# Mutating a minibinder against a fucose-specific lectin

The target is a fucose-specific lectin from leotiomyceta.

Target sequence: MGWNQWALFRFSNKTYDDTLKLVFPNKGDHWGWPFADTQDSGTRNRITYDEIQDKEIGPQTSYAYGQTGKQNEWAGMEGTVDIWTKAAAGISGQKIARVYYSCPWSGKNQFTITDIASGWNVTHWGADYDGDALGSITIEEVGIRL

Starting binder sequence: NLLEELIAKYGPKNARFFSAVLRLVEAARRRKRRAAGEEGPETPLEAEEEEQAEGVIRRNKDPEPQQIYREQMARAEQ

Modelled complex:
Amino acid sequence: MGWNQWALFRFSNKTYDDTLKLVFPNKGDHWGWPFADTQDSGTRNRITYDEIQDKEIGPQTSYAYGQTGKQNEWAGMEGTVDIWTKAAAGISGQKIARVYYSCPWSGKNQFTITDIASGWNVTHWGADYDGDALGSITIEEVGIRL
Amino acid sequence: NLLEELIAKYGPKNARFFSAVLRLVEAARRRKRRAAGEEGPETPLEAEEEEQAEGVIRRNKDPEPQQIYREQMARAEQ
């Protein structure tokens, strides 16, 4: 069913000193409807990608958003989001990872993390590659101190 | 509805494309209503939906879906 293609992404910043932001490199390559992580299960409050990009994910905090296909569209959902450090005085922000996800109407789901920057560890768990939905996925960002 | 008719006629293979077409048709109709003073300004959600739909149209290279897009937009703009 087309209404079962969804994911919820929780970005868990396990650093002590970095603030992270999410950046959508090409919103036109997305399909689907972003929604806020709500504590009221069964409600999917729609948000914009700009609202997601406005969030700052501070050290030792997390932020979540979801994305869903629309009921009876048979179109699934798909997207790419990059994780960046926030620019600070004297230090430019840097991309630390690229996350790709796809939850098709038919076929296997996809979730990959690429472009992991030197000095970072970015891992994930919870993806359901065989389900109707991609499900709830945690993405954990850790700086590797030398 | 028109999405169901297109899927019934052409199969589900291009469902995302047809959904994109319908969003652009609706956007064109809203622009006419706005020009006539009958609708409020475009919301940020509507703008993002239109951007997604435009991307889907641009990336599809198949002539038959593209002809359907052109026909639907021409009707909407009459």

All structures and changes in binding described here came from computation, not from measurement.

## Trial 1: R16H and E48L

Together, R16H and E48L were expected to hurt binding severely. In the parent sequence (the best design so far), the binder's R16 lay against target W31 and A75, hydrogen-bonded to the A75 backbone and formed a salt bridge with E78. Binder E48 hydrogen-bonded to the backbone of target Y49 and D50. The variant could not be placed reliably, so neither mutation could be blamed individually.

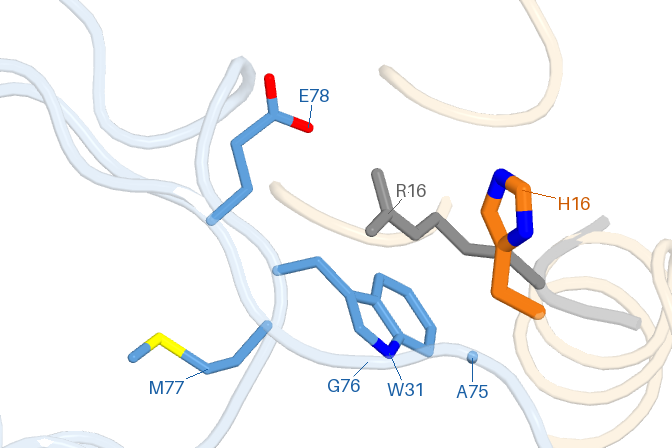
R16H, overlaid on the parent's pose near target W31, A75 and E78, with the old side chain gray, the new one orange and target residues blue. Only one of the repeated predictions is pictured each time, with dashes for its possible hydrogen bonds; the text counts only contacts that most of the models share.

## Trial 2: I7W, R16F and Q52L

The combination of I7W, R16F and Q52L was expected to hurt greatly. Binder I7 had touched target W74, while Q52 had rested against H30 and W31 and hydrogen-bonded to Y49 and the G32 backbone. Phenylalanine and leucine lack the polar groups of R16 and Q52, a plausible cost, although the variant's position was too uncertain to tell.

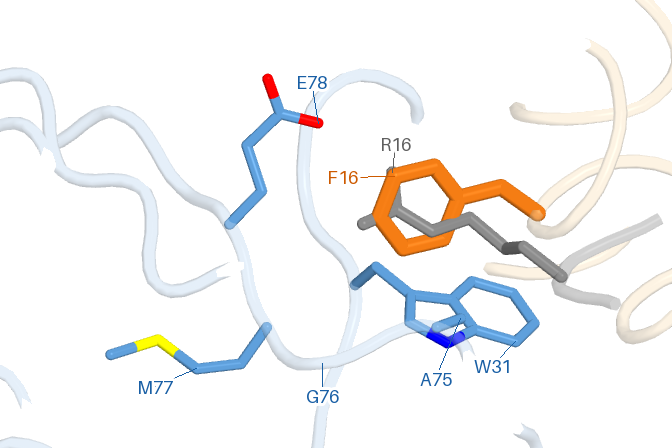
R16F beside target W31, A75 and E78.

## Trial 3: L3V and R59Y

A large loss was expected from L3V with R59Y. Binder L3 had contacted target E73, and R59, on helix 3, had formed a salt bridge with D29 and a hydrogen bond to the G28 backbone. No dependable model of the complex emerged, but a neutral tyrosine could not have kept that charge pairing.

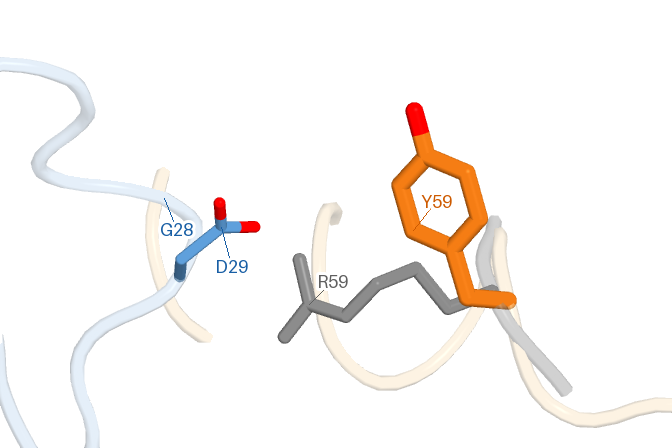
R59Y, overlaid on the parent's pose near target G28 and D29.

## Trial 4: A15L, P44R and E51L

A15L, P44R and E51L were expected to hurt badly as a set. Binder A15 had sat against target W74, whereas P44 only grazed T48, and E51 only brushed K27 and G28. Leucine may have been too bulky beside W74, but the variant's placement was unreliable and the cause stayed open.

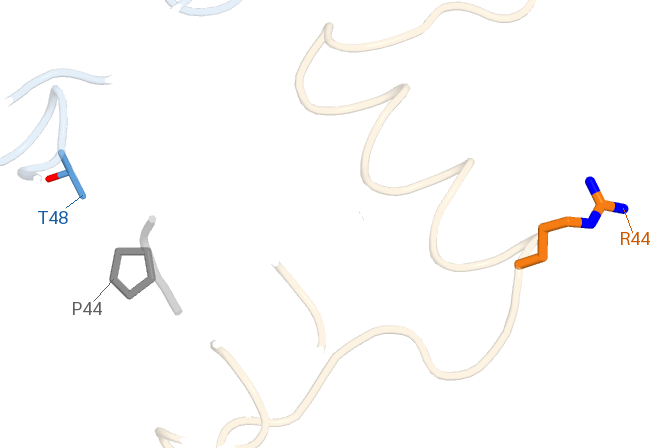
P44R, overlaid on the parent's pose near target T48.

## Trial 5: R16I

On its own, R16I was expected to hurt severely. The variant had no trustworthy bound position, but this trial isolated the importance of the arginine on helix 2. Isoleucine is short, branched and uncharged, and presumably could not replace a side chain that ran along target W31 to reach E78 and the A75 backbone.

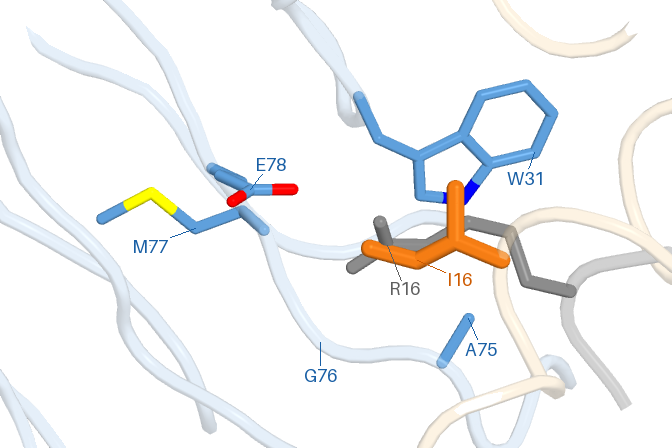
R16I beside target W31, A75 and E78.

## Trial 6: L45A, A53L and R59L

Binding was expected to suffer from L45A, A53L and R59L. On helix 3, L45 had covered target R46, I47 and T48, and A53 had just reached W31. The mutations shrank the first side chain, enlarged the second and removed the charge that R59 offered D29. Any of these might have mattered, and the new contacts could not be established.

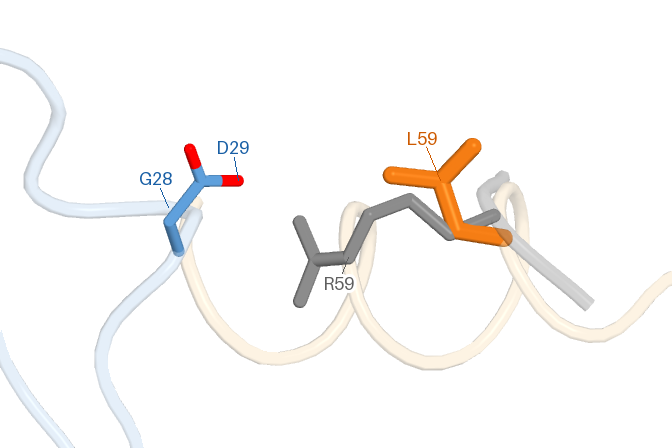
R59L, overlaid on the parent's pose near target G28 and D29.

## Trial 7: R23Y

R23Y was expected to hurt. The binder's R23, on helix 2, had leaned on target W31 and W33 and formed a salt bridge with E73. The variant could not be positioned with confidence, though a rigid, neutral ring may have been a poor match for the charged target residues K70 and E73 nearby.

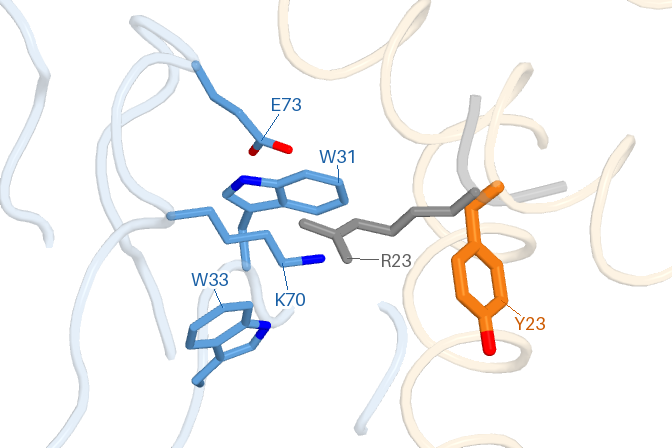
R23Y among target W31, W33, K70 and E73.

## Trial 8: S19A and R23D

S19A with R23D was expected to help, and the variant became the parent sequence. Binder D23 gave up arginine's contacts with target W31, W33 and E73, instead forming a salt bridge with K70 and a hydrogen bond to Q71. A19 stayed against W31 and touched Q71 in place of E73, while binder E49 lost contact with W33.

The original salt bridge was evidently replaceable, perhaps because this target loop offers both charges. Alanine also suits a helix and an aromatic neighbor, so the credit belonged to the pair.

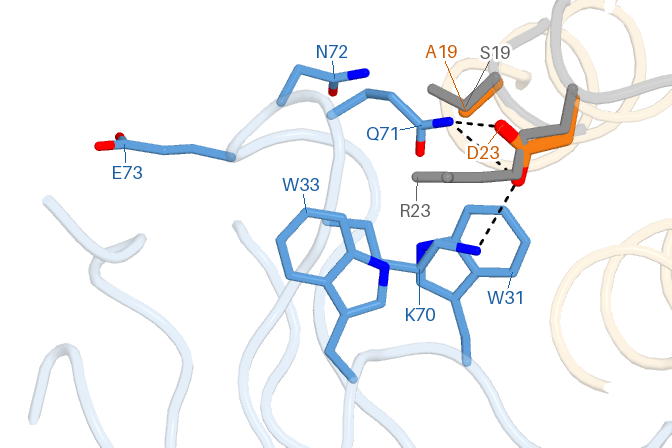
R23D and S19A near target W31, K70, Q71 and E73.

## Trial 9: L3H and P12Y

L3H and P12Y were jointly expected to hurt. Binder residue 3 moved from target N72 to E73 and W74, and Y12 reached W105 as well as the W74 that proline had touched. However, binder A15 lost W74, both A19 and D23 lost Q71, and D23 came close to the like-charged E73. The added contacts may have come at the price of a less favorable fit nearby.

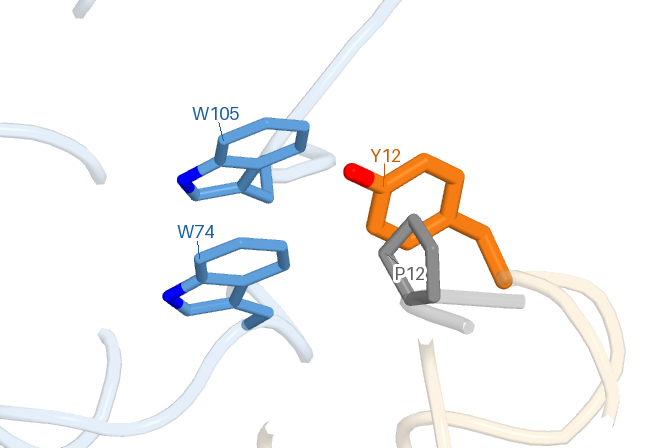
P12Y beside target W74 and W105.

## Trial 10: M73L

M73L was expected to help and was carried forward. This binder position, on helix 4, had no consistent contact with the target before or after, and A19 and D23 actually lost their contacts with target Q71. The interface did not explain the gain, though leucine might have steadied the binder's own fold.

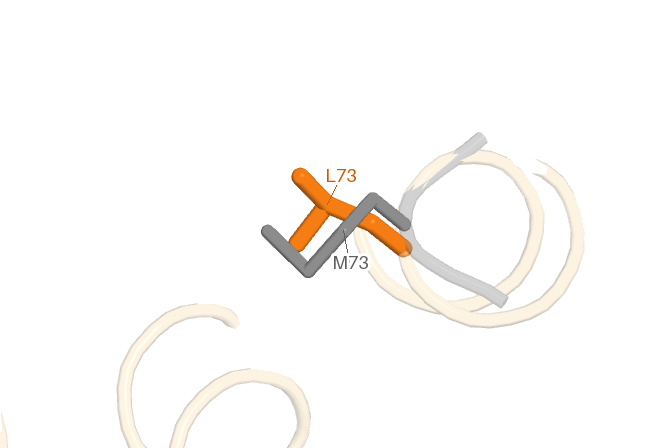
M73L, with no target residue close enough to be drawn.

## Trial 11: P12Y, K13E and V56A

An improvement was expected from P12Y, K13E and V56A, which all entered the parent sequence. In this parent, the loop residue P12 had made no lasting target contact, whereas Y12 lay against W74 and W105. Binder residue 13 stayed off the interface, A56 kept valine's contact with W31, and Q52 lost its hydrogen bond to target Y49.

An aromatic ring meeting tryptophans was an appealing explanation. Yet P12Y had also been part of the unfavorable trial 9, so its value may have depended on the accompanying mutations.

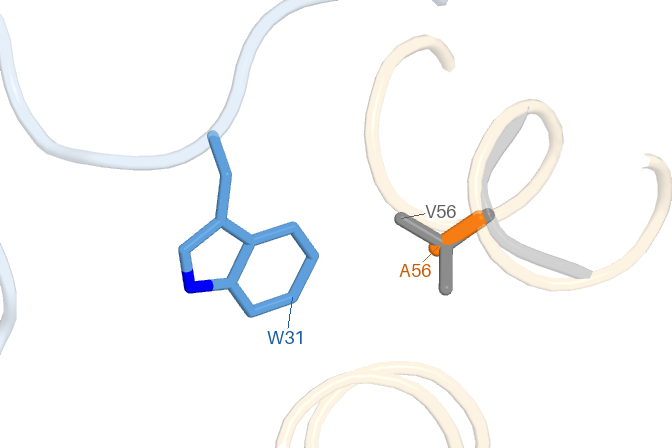
V56A beside target W31.

## Trial 12: R16Y

R16Y was expected to hurt by a wide margin. Tyrosine still touched target W31 and A75, added G76 and hydrogen-bonded to the M77 backbone, but the E78 salt bridge and the bond to A75 disappeared. Binder Y12 and A15 also lost W74, and E48 lost contact with K27.

New hydrogen bonds from binder E4, Y12 and E49 did not make up the difference. As with R16I, the result suggested that this site needed arginine's charge and reach.

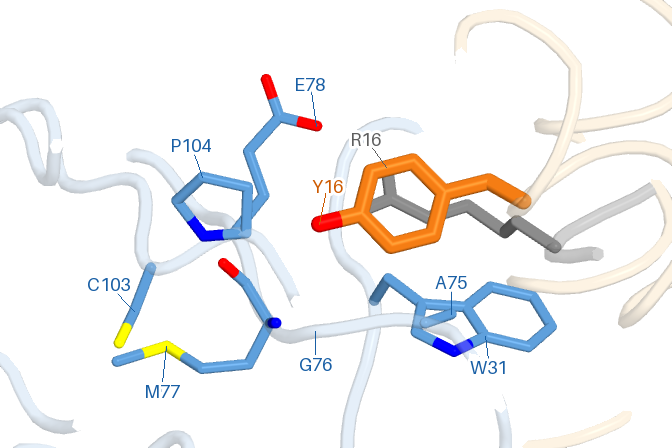
R16Y beside target W31, A75, G76, M77 and E78.

## Trial 13: Y12P, A56V and L73M

Restoring the starting residues through Y12P, A56V and L73M was expected to hurt. Binder P12 touched target W74 but no longer W105, V56 still met W31, and M73 remained away from the target. Losing W105 was a possible cause, but so was undoing M73L, which had been favorable alone.

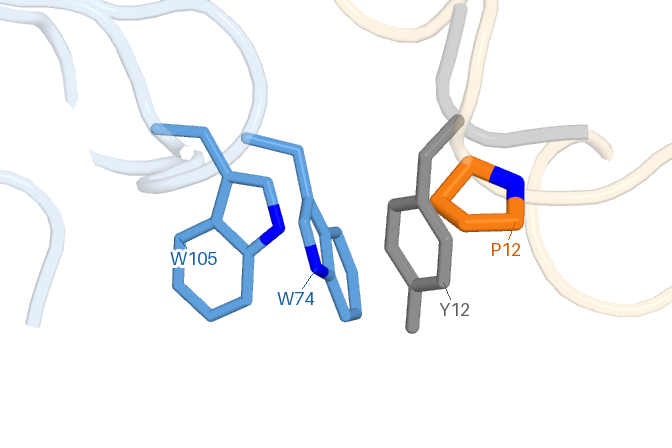
Y12P beside target W74 and W105.

## Trial 14: L45D

The single mutation L45D was expected to hurt. Aspartate formed a salt bridge with target R46 but lost leucine's contact with T48. Nearby, binder E48 lost its salt bridge with K27 and its hydrogen bond to the D50 backbone. Leucine's nonpolar bulk may have seated this part of helix 3 better than an extra charge pair could.

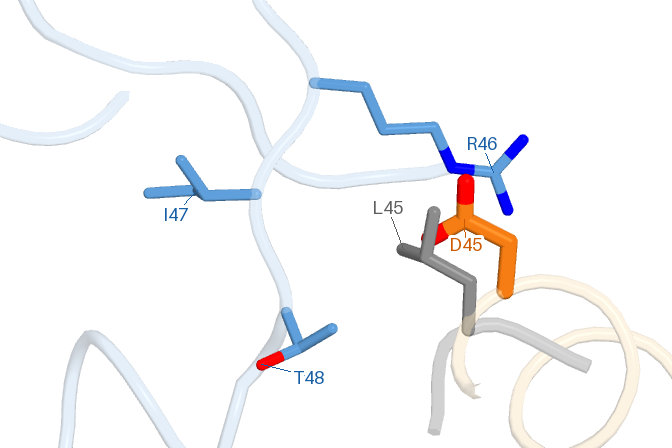
L45D near target R46, I47 and T48.

## Trial 15: I7N

I7N was expected to make little difference, and the parent sequence was kept. Isoleucine, on helix 1, had rested against target W74, while asparagine only skimmed E73 and W74. That hydrophobic contact apparently contributed little.

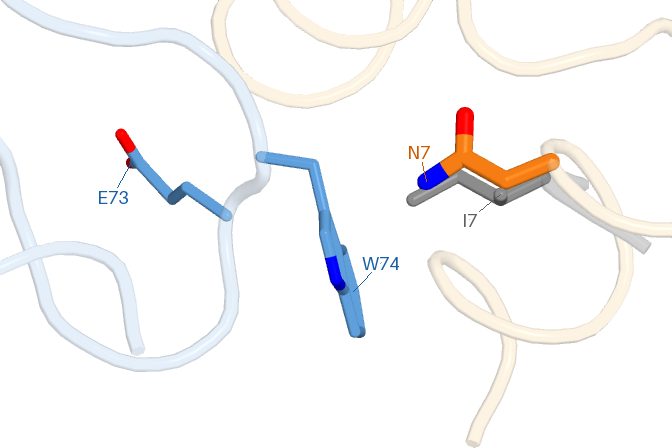
I7N near target E73 and W74.

## Trial 16: E48W

E48W was expected to hurt severely. Binder E48 had fitted against target K27, T48 and Y49, pairing with the K27 charge and hydrogen-bonding to the Y49 and D50 backbone. The variant yielded no reliable complex. Despite its closeness to the acidic D50 side chain, glutamate seemed to supply polar interactions that a bulky tryptophan could not.

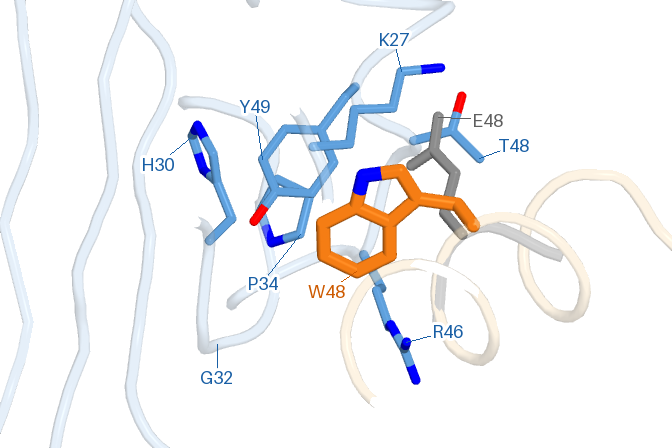
E48W, overlaid on the parent's pose near target K27, T48 and Y49.

## What the target wants from a binder

The best design came from trial 11 and carried P12Y, K13E, S19A, R23D, V56A and M73L. Its predicted binding was far better than that of the starting design, and its interface was modelled with confidence.

Final binder sequence: NLLEELIAKYGYENARFFAAVLDLVEAARRRKRRAAGEEGPETPLEAEEEEQAEGAIRRNKDPEPQQIYREQLARAEQ

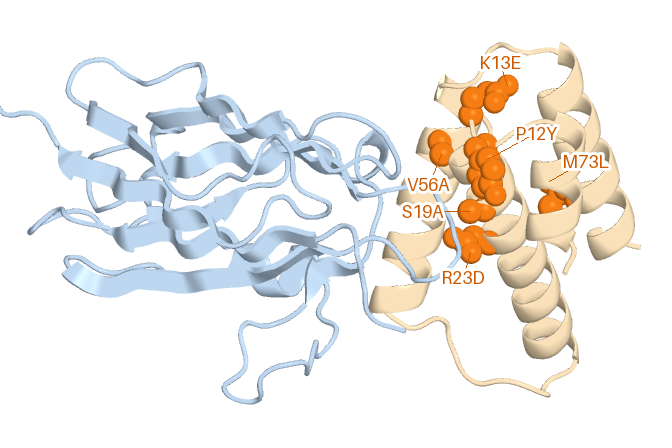
The final complex, with the target pale blue, the binder pale orange and side chains that differ from the start as orange spheres.

The predictions favor a binder that surrounds target W31 and anchors itself with polar side chains. The strongest evidence supports arginine at binder position 16, reaching E78 and the A75 backbone, and glutamate at 48, meeting K27 and the Y49 and D50 backbone. Leucine is preferred to aspartate at 45, against R46 and T48. Q52, bonded to the G32 backbone, and R59, paired with D29, also look worth keeping, though they were changed only in combinations.

The favored design places alanines at 19, 20 and 56 against W31, alanine at 15 against W74, aspartate at 23 opposite K70, and tyrosine at 12 against W74 and W105. None of these was shown to help alone. Away from the interface, leucine is favored over methionine at binder position 73, while position 7, beside W74, tolerates asparagine.

The main thing to avoid, by these predictions, is trading the charged anchors at 16 and 48 for hydrophobic or aromatic side chains, even on a surface this rich in tryptophan. Tyrosine at 23 is also disfavored, as is a new salt bridge that disturbs the contacts around it.